An isoleucine, flanked by an arginine and another isoleucine, stands out on a loop of Thiamine S protein from Methanoplanus, the target here. Acidic residues follow close behind it, and another arginine lies near the end of the chain. The binder is an antibody Fv with a heavy chain (HC) and a light chain (LC), each numbered sequentially from its first residue. Every structure and outcome below is computed, and none comes from a binding measurement.

Target sequence, possibly one domain of the protein: MRCKFTLTKENITKEAEFEEGTPLSDLLFNCGIIPDTVIIELNGRIIPEDEPAEEADYDVVTTASRG

Starting design: VH: EVQLVESGPGLVQPSQSLSITCTVSGFSLSSRGVHWVRQSPGKGLEWLGVIWSGGSTDYNAAFISRLSITKDNSKSQVFFKMNSLQPNDTAVYYCDREISGGGGIVYWGQGTLVTVSA VL: DVLMTQSPLSLPVSLGDQASISCRSSQTLVDSDGDIYLEWYLQKPGQSPKLLIYKDSNQLYGVPDRFSGSGSGTDFTLKISRVEAEDLGVYYCFQSLEYPETFGGGTKLEIK

Backbone model:
């Protein structure tokens, strides 16, 4: 399975290959994206990073770190 | 799957301390912060504080003099301690986790009822 | 502290009605990047609150399209286009811009 992550503030696109059931957080981490620094969106909806990835083009919005 | 489970004493006598343990699963406390919220009939939902992944804390100023939040990452446990309880501290206490990037509180514990006898 | 004021306190409806819930903050919830730190939660009886809307108007994945958030600055509205039985409960607005983070007092959506 394949998906894309578009880092909307950085204007960078990353691709990931994965097996069904893989959490989005694992794919972000494998792409060098720290999950707690970003919000994941699909079709204008916010998706928790703990959800299984789908074959989709995700938007990834970098946020300010807290704590 | 992410879960948070509160374990508390149920009944507390006035002026005593409250200790609640939040046990988490499905994520690491070294990578995510945990918030505490309570809900009472008189005051509704109140944010109490947070312990961050690195161990720093932020407290609601109304509680800072009597509230301490600590954790043990290796046990996947967060410890909530509040001193000098009074009857108006009777509430359901929740531990919570935000989704990534501070994107809202999606994961709530079931809550634990703490009653402070009158 | 940022005061969050909800109205009405109780909103009796018939199933299929449109419902509209108001939330007002004592100061702006817009940060320097233009993001709006306003969330909406639904608490059904006997359950923990559940996130519906993040950053004023963004639905959580899996939330029905009949829920929509809107607003600007200090005035916010949650709309439900056709109320269903599963929508009944208490709705809370929440600001996460300033510490302490604060909730509104709640709006109970209930059957007439």

In the starting model, LC CDR-L2 runs along target Arg45 and Ile46, HC CDR-H3 meets target Glu49 and Asp50, and both chains reach target Arg66. Each trial is compared with the running best, which is initially this design.

What does LC D56G+L60I do to CDR-L2? The design ranks lower, and the variant cannot be placed reliably on the target. LC Asp56 has no lasting contact, while LC Leu60 rests against target Ile46. Glycine may loosen the loop, or isoleucine's earlier branch may spoil the fit; the pair cannot be separated.

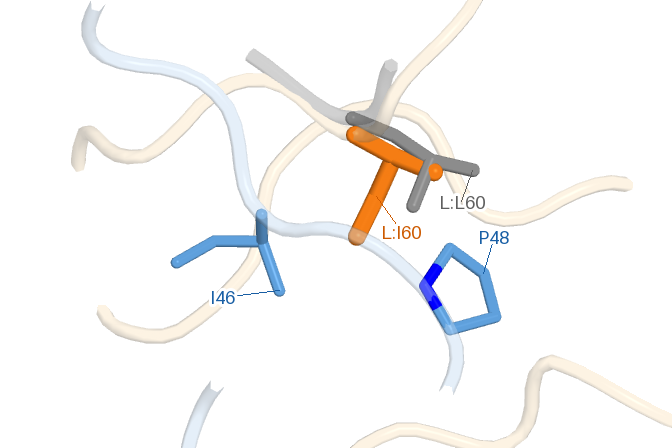
LC L60I near target Ile46 and Pro48, with the old side chain gray, the new one orange and target residues blue, as in all the close-ups. Throughout, dashed lines are the polar contacts of just the one model drawn; the text follows the consensus of the predictions, so the two can differ.

How does LC S96Y fare in CDR-L3? It is predicted to bind more weakly, with no dependable binding position. The serine only grazes target Arg66, and a tyrosine ring may need more room than this spot offers.

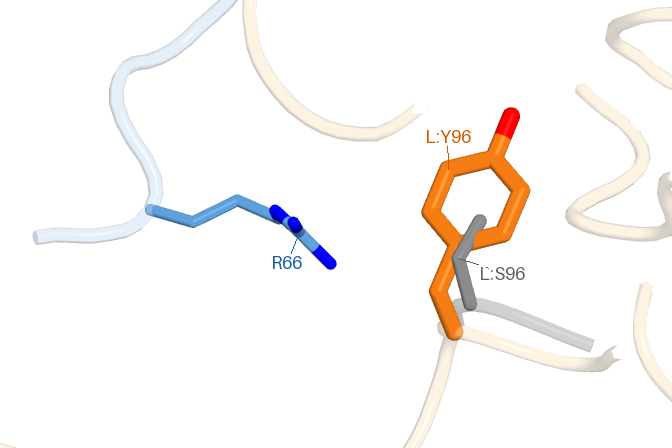
LC S96Y beside target Arg66.

What follows from HC R97H+S100N in CDR-H3? The pair ranks lower and leaves the complex uncertain. HC Arg97 forms salt bridges with target Glu49 and Asp50, which a shorter, mostly neutral histidine would struggle to replace. HC Ser100 hydrogen-bonds to target Glu49 and the Val38 backbone, so either swap could be responsible.

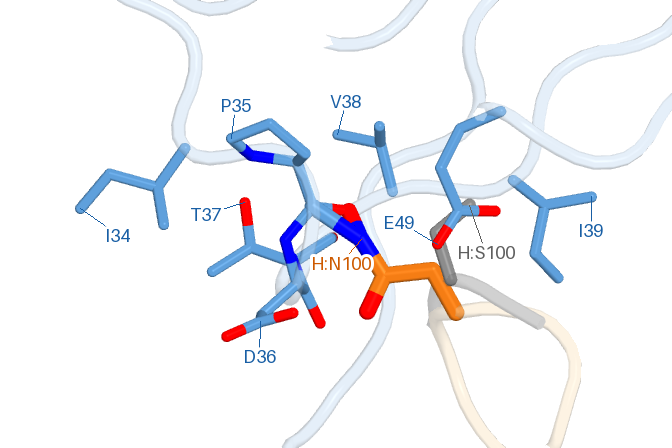
HC S100N with target residues Ile34 through Ile39 and Glu49.

What happens when LC Q59N shortens a CDR-L2 side chain? Predicted binding is worse, and no arrangement is convincing. LC Gln59 lies along target Arg45 and hydrogen-bonds to it, while its backbone pairs with that of target Ile46. Asparagine keeps the amide but perhaps offers too little carbon surface to the arginine.

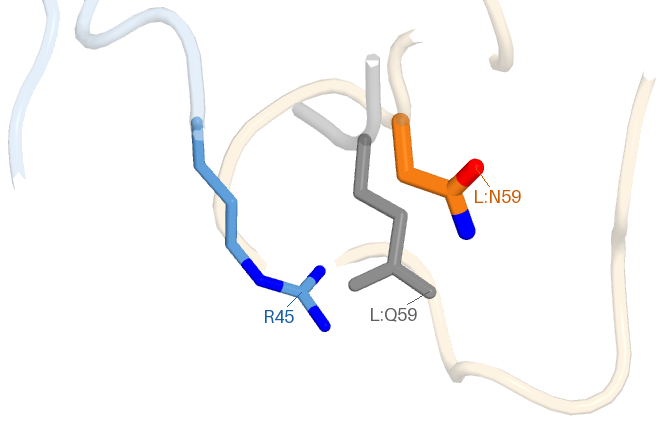
LC Q59N beside target Arg45.

Where does HC Y107E + LC N58Y land? It ranks below the running best, without a trustworthy pose. HC Tyr107 covers target Pro48 and Asp50 and hydrogen-bonds to the latter, which a glutamate might repel. LC Asn58 touches target Ile46, where a ring could crowd the fit. Neither swap is tested alone.

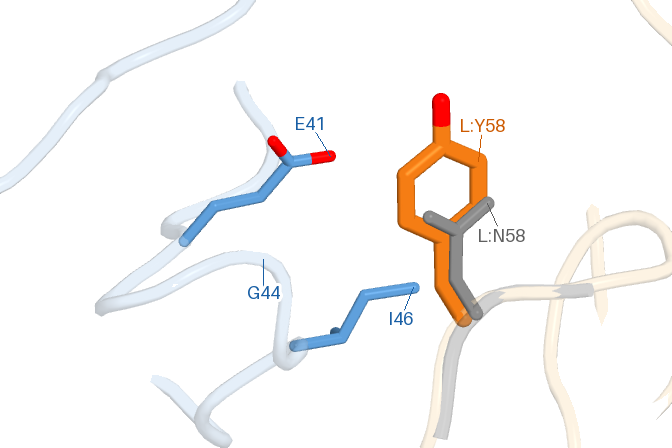
LC N58Y, with the variant laid onto the earlier design's pose, near target Glu41, Gly44 and Ile46.

What is the effect of LC D33Q in CDR-L1? The ranking is essentially unchanged, and the swap is not kept. The aspartate merely brushes target Lys9 and the glutamine finds no steady partner, suggesting that this charge contributes little.

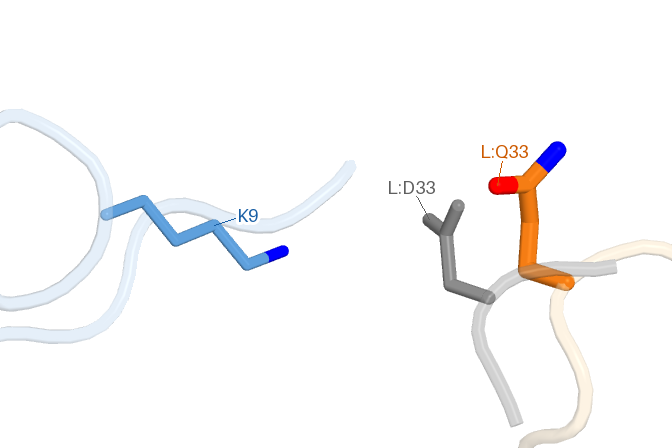
LC D33Q near target Lys9.

How does the site respond to HC S100E? The variant is predicted to bind worse, and its placement is unreliable. The serine's hydrogen bonds involve target Glu49 and the Val38 backbone. Glutamate cannot donate as a hydroxyl does, and its charge probably clashes with target Asp36 and Glu49.

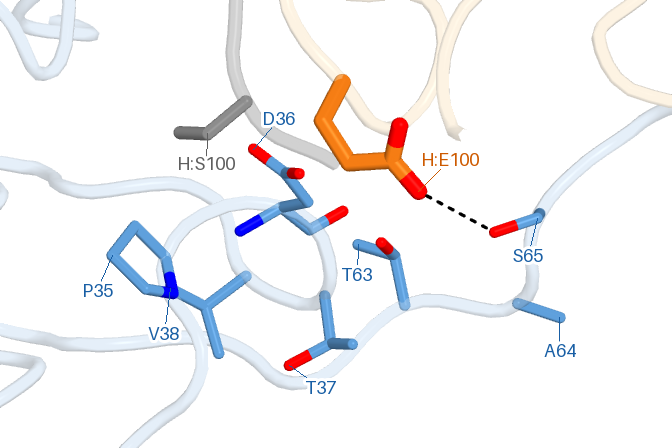
HC S100E with target Pro35 through Val38 and Thr63 through Ser65.

What comes of HC S100W + LC Q59L? The design ranks higher and becomes the running best. HC Trp100 gives up the serine's hydrogen bonds and leans on target Ile46, while LC Leu59 keeps only the packing against target Arg45.

The binder also shifts. HC Phe27, Ser28 and Ser31 now meet target Asp36, while HC Gly101 loses its backbone bond to that residue. The salt bridges from HC Arg32 to target Glu49 and from HC Arg97 to target Asp50 break. Added nonpolar contact may outweigh these losses, but this trial credits neither swap alone.

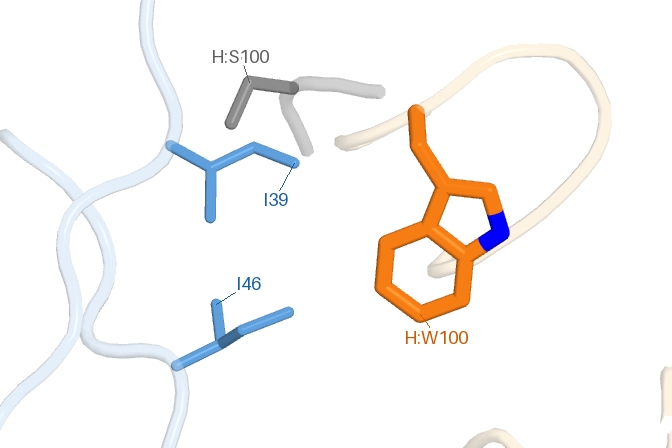
HC S100W, with the old binder laid onto the new pose, near target Ile39 and Ile46.

How does HC F27I + LC L59K compare? It ranks far lower, with no credible complex. HC Phe27 sits against target Asp36, and LC Leu59 against target Arg45. Lysine would bring like charges together, and isoleucine lacks phenylalanine's broad face; either could account for the drop.

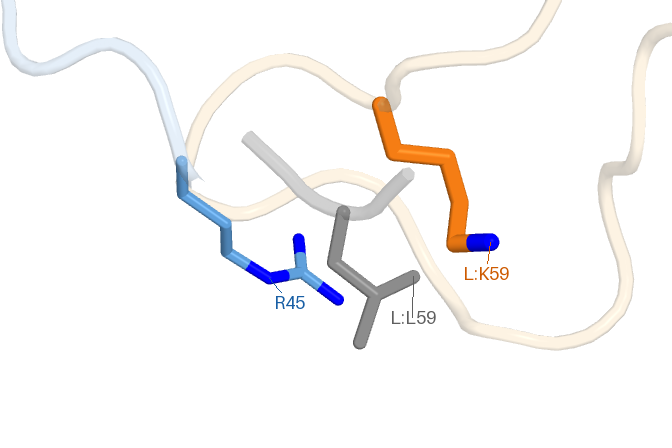
LC L59K beside target Arg45.

And LC L59W, at one of those same positions? Predicted binding is far weaker, and the pose is again unresolved. Leucine fits along target Arg45, where an indole may be too bulky. Together with the asparagine result, this suggests a preference for medium size.

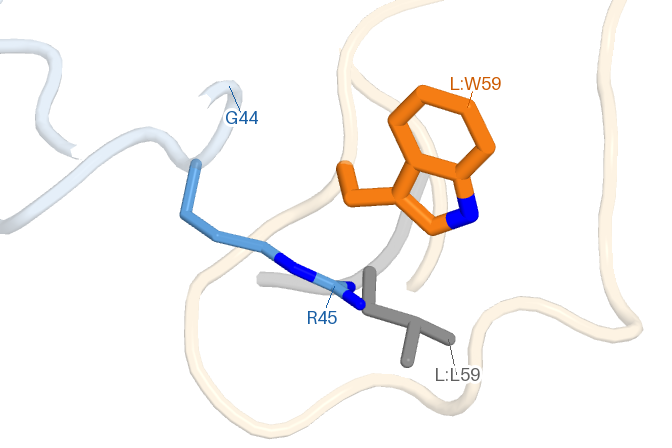
LC L59W near target Gly44 and Arg45.

What does LC Y99T change in CDR-L3? The design ranks about level, so the tyrosine stays. It hydrogen-bonds to target Arg66 and lies against it, whereas threonine hardly reaches it. A new hydrogen bond from the LC Ser96 backbone to that arginine may compensate.

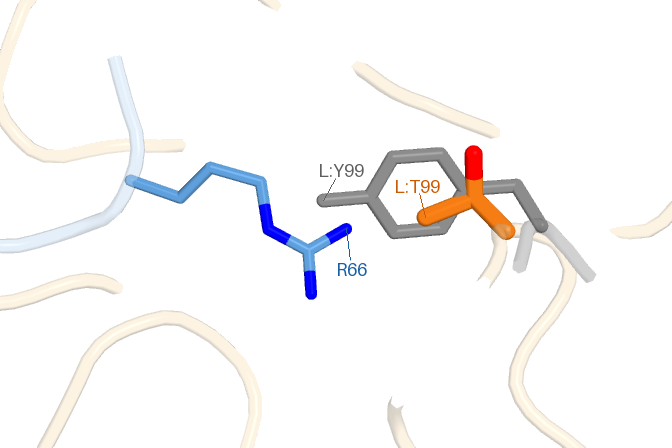
LC Y99T beside target Arg66.

How does the framework swap LC Y54L turn out? It is predicted to bind more tightly and is carried forward. The tyrosine touches target Ile46 and hydrogen-bonds to its backbone; leucine drops that bond but nestles against both Ile39 and Ile46, plausibly a better match for these aliphatic side chains.

The pose moves again. HC Arg32 regains its salt bridge to target Glu49, HC Arg97 regains its bridge to Asp50, and HC Trp100 reaches target Thr63. HC Phe27, Ser28 and Ser31 leave target Asp36.

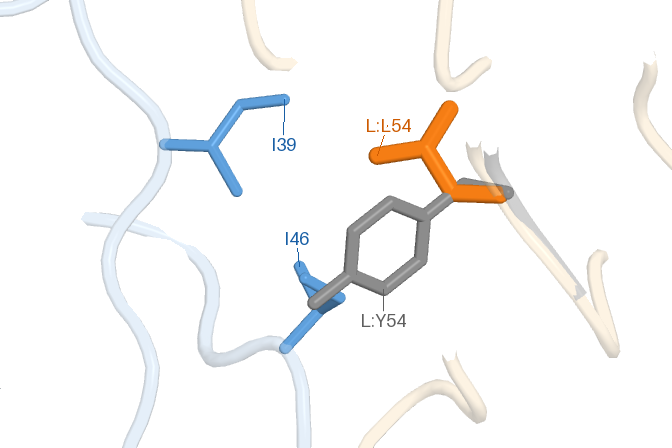
LC Y54L, with the old binder laid onto the new pose, near target Ile39 and Ile46.

What results from HC W52T in CDR-H2? The variant ranks higher and takes over as the running best. The tryptophan lies against target Arg66 and Gly67, while threonine makes no persistent contact. The contacts do not explain the gain, though removing bulk might give the target's tail more room.

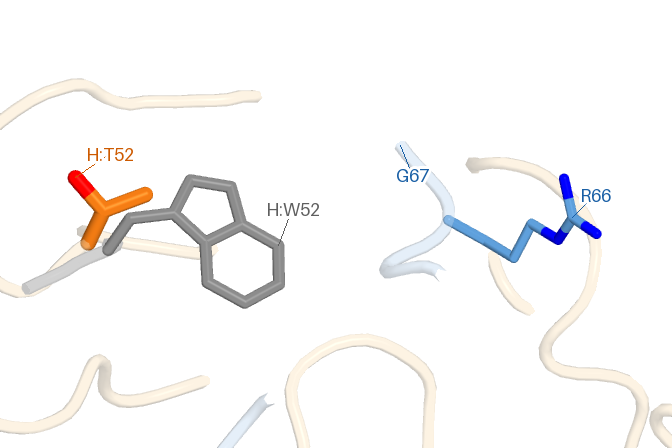
HC W52T near target Arg66 and Gly67.

What about HC R32Y+W100S? This combination is predicted to bind more weakly. HC Tyr32 keeps the arginine's contact with target Asp36 but loses the salt bridge to Glu49. HC Trp100 covers target Asp36, Ile39 and Thr63; serine instead hydrogen-bonds to the Pro35 backbone and meets Glu49, with a hydrogen bond from its own backbone. HC Gly101 gains a bond to target Thr63, and LC Lys55 leaves target Ile39. This trial alone cannot assign the loss.

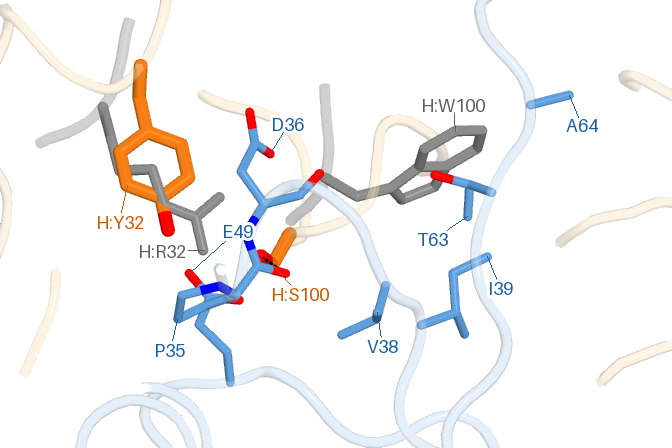
HC W100S and R32Y among target Pro35, Asp36, Val38, Ile39, Glu49, Thr63 and Ala64.

Where does HC R97K leave the design? It ranks far lower. Lysine retains the salt bridges to target Glu49 and Asp50, and HC Tyr107 even gains contact with target Pro48, so the contacts do not account for the fall. Arginine's flat, forked tip may hold the acids in a geometry that neither lysine nor histidine reproduces.

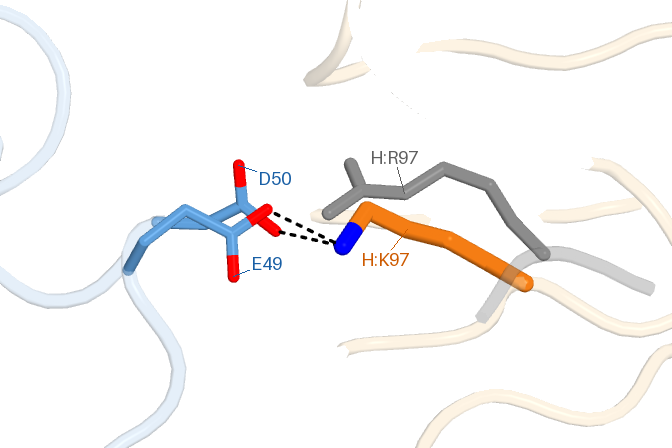
HC R97K with target Glu49 and Asp50.

How does HC R32Y do by itself? It is predicted to bind better and is kept. Arginine touches target Asp36 and forms a salt bridge with Glu49; tyrosine lies against Glu49 and hydrogen-bonds to it. HC Trp100 moves from target Ile39 and Thr63 to Ser25, Leu28 and Pro35, and HC Gly101 loses its backbone pairing with target Asp36. The tyrosine may help by letting the indole settle there. This result also points to W100S as the cost in the earlier pair.

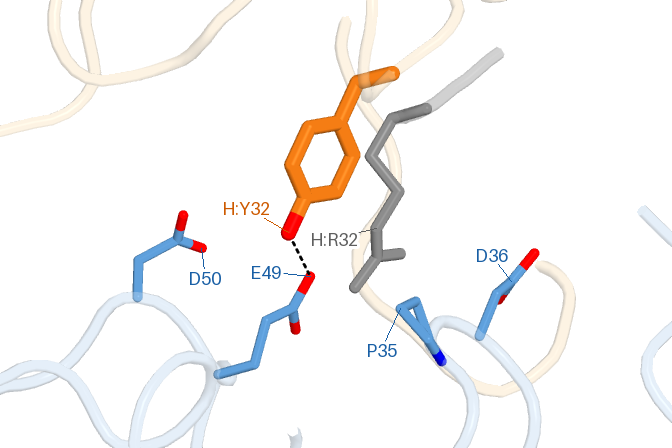
HC R32Y with target Pro35, Asp36, Glu49 and Asp50.

That design is the overall best. It carries HC R32Y+W52T+S100W and LC Y54L+Q59L, ranks far higher than the start, and has a confidently predicted interface.

Final design: VH: EVQLVESGPGLVQPSQSLSITCTVSGFSLSSYGVHWVRQSPGKGLEWLGVITSGGSTDYNAAFISRLSITKDNSKSQVFFKMNSLQPNDTAVYYCDREIWGGGGIVYWGQGTLVTVSA VL: DVLMTQSPLSLPVSLGDQASISCRSSQTLVDSDGDIYLEWYLQKPGQSPKLLILKDSNLLYGVPDRFSGSGSGTDFTLKISRVEAEDLGVYYCFQSLEYPETFGGGTKLEIK

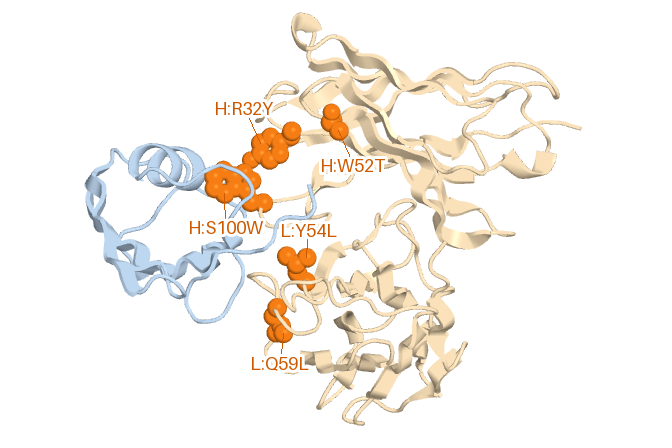
The whole final complex, with the target pale blue, the binder pale orange and side chains that differ from the start as orange spheres.

Against this target, the predictions favor arginine at HC 97 to engage target Glu49 and Asp50, with tyrosine at HC 32 and HC 107 alongside. They favor tryptophan at HC 100, whose large ring spreads over target Ser25, Leu28, Pro35, Asp36, Val38 and Glu49. Around target Arg45 and Ile46, they favor medium-sized nonpolar side chains: leucine at LC 54 and, on less direct evidence, at LC 59 and LC 60. The CDR-L2 backbone pairs with target Ile46, and LC Asp65 forms a salt bridge with Arg45.

Target Arg66 is held by HC Glu98 and LC Glu101, though neither is varied here. Nearby, the predictions prefer small threonine to tryptophan at HC 52, and they tolerate the swaps tried at LC 33 and LC 99. They disfavor lysine at HC 97, glutamate or a return to serine at HC 100, tyrosine at LC 96, and asparagine or tryptophan at LC 59. Placing like charges beside target Arg45 or Asp50 also looks unfavorable, although those swaps appear only in pairs.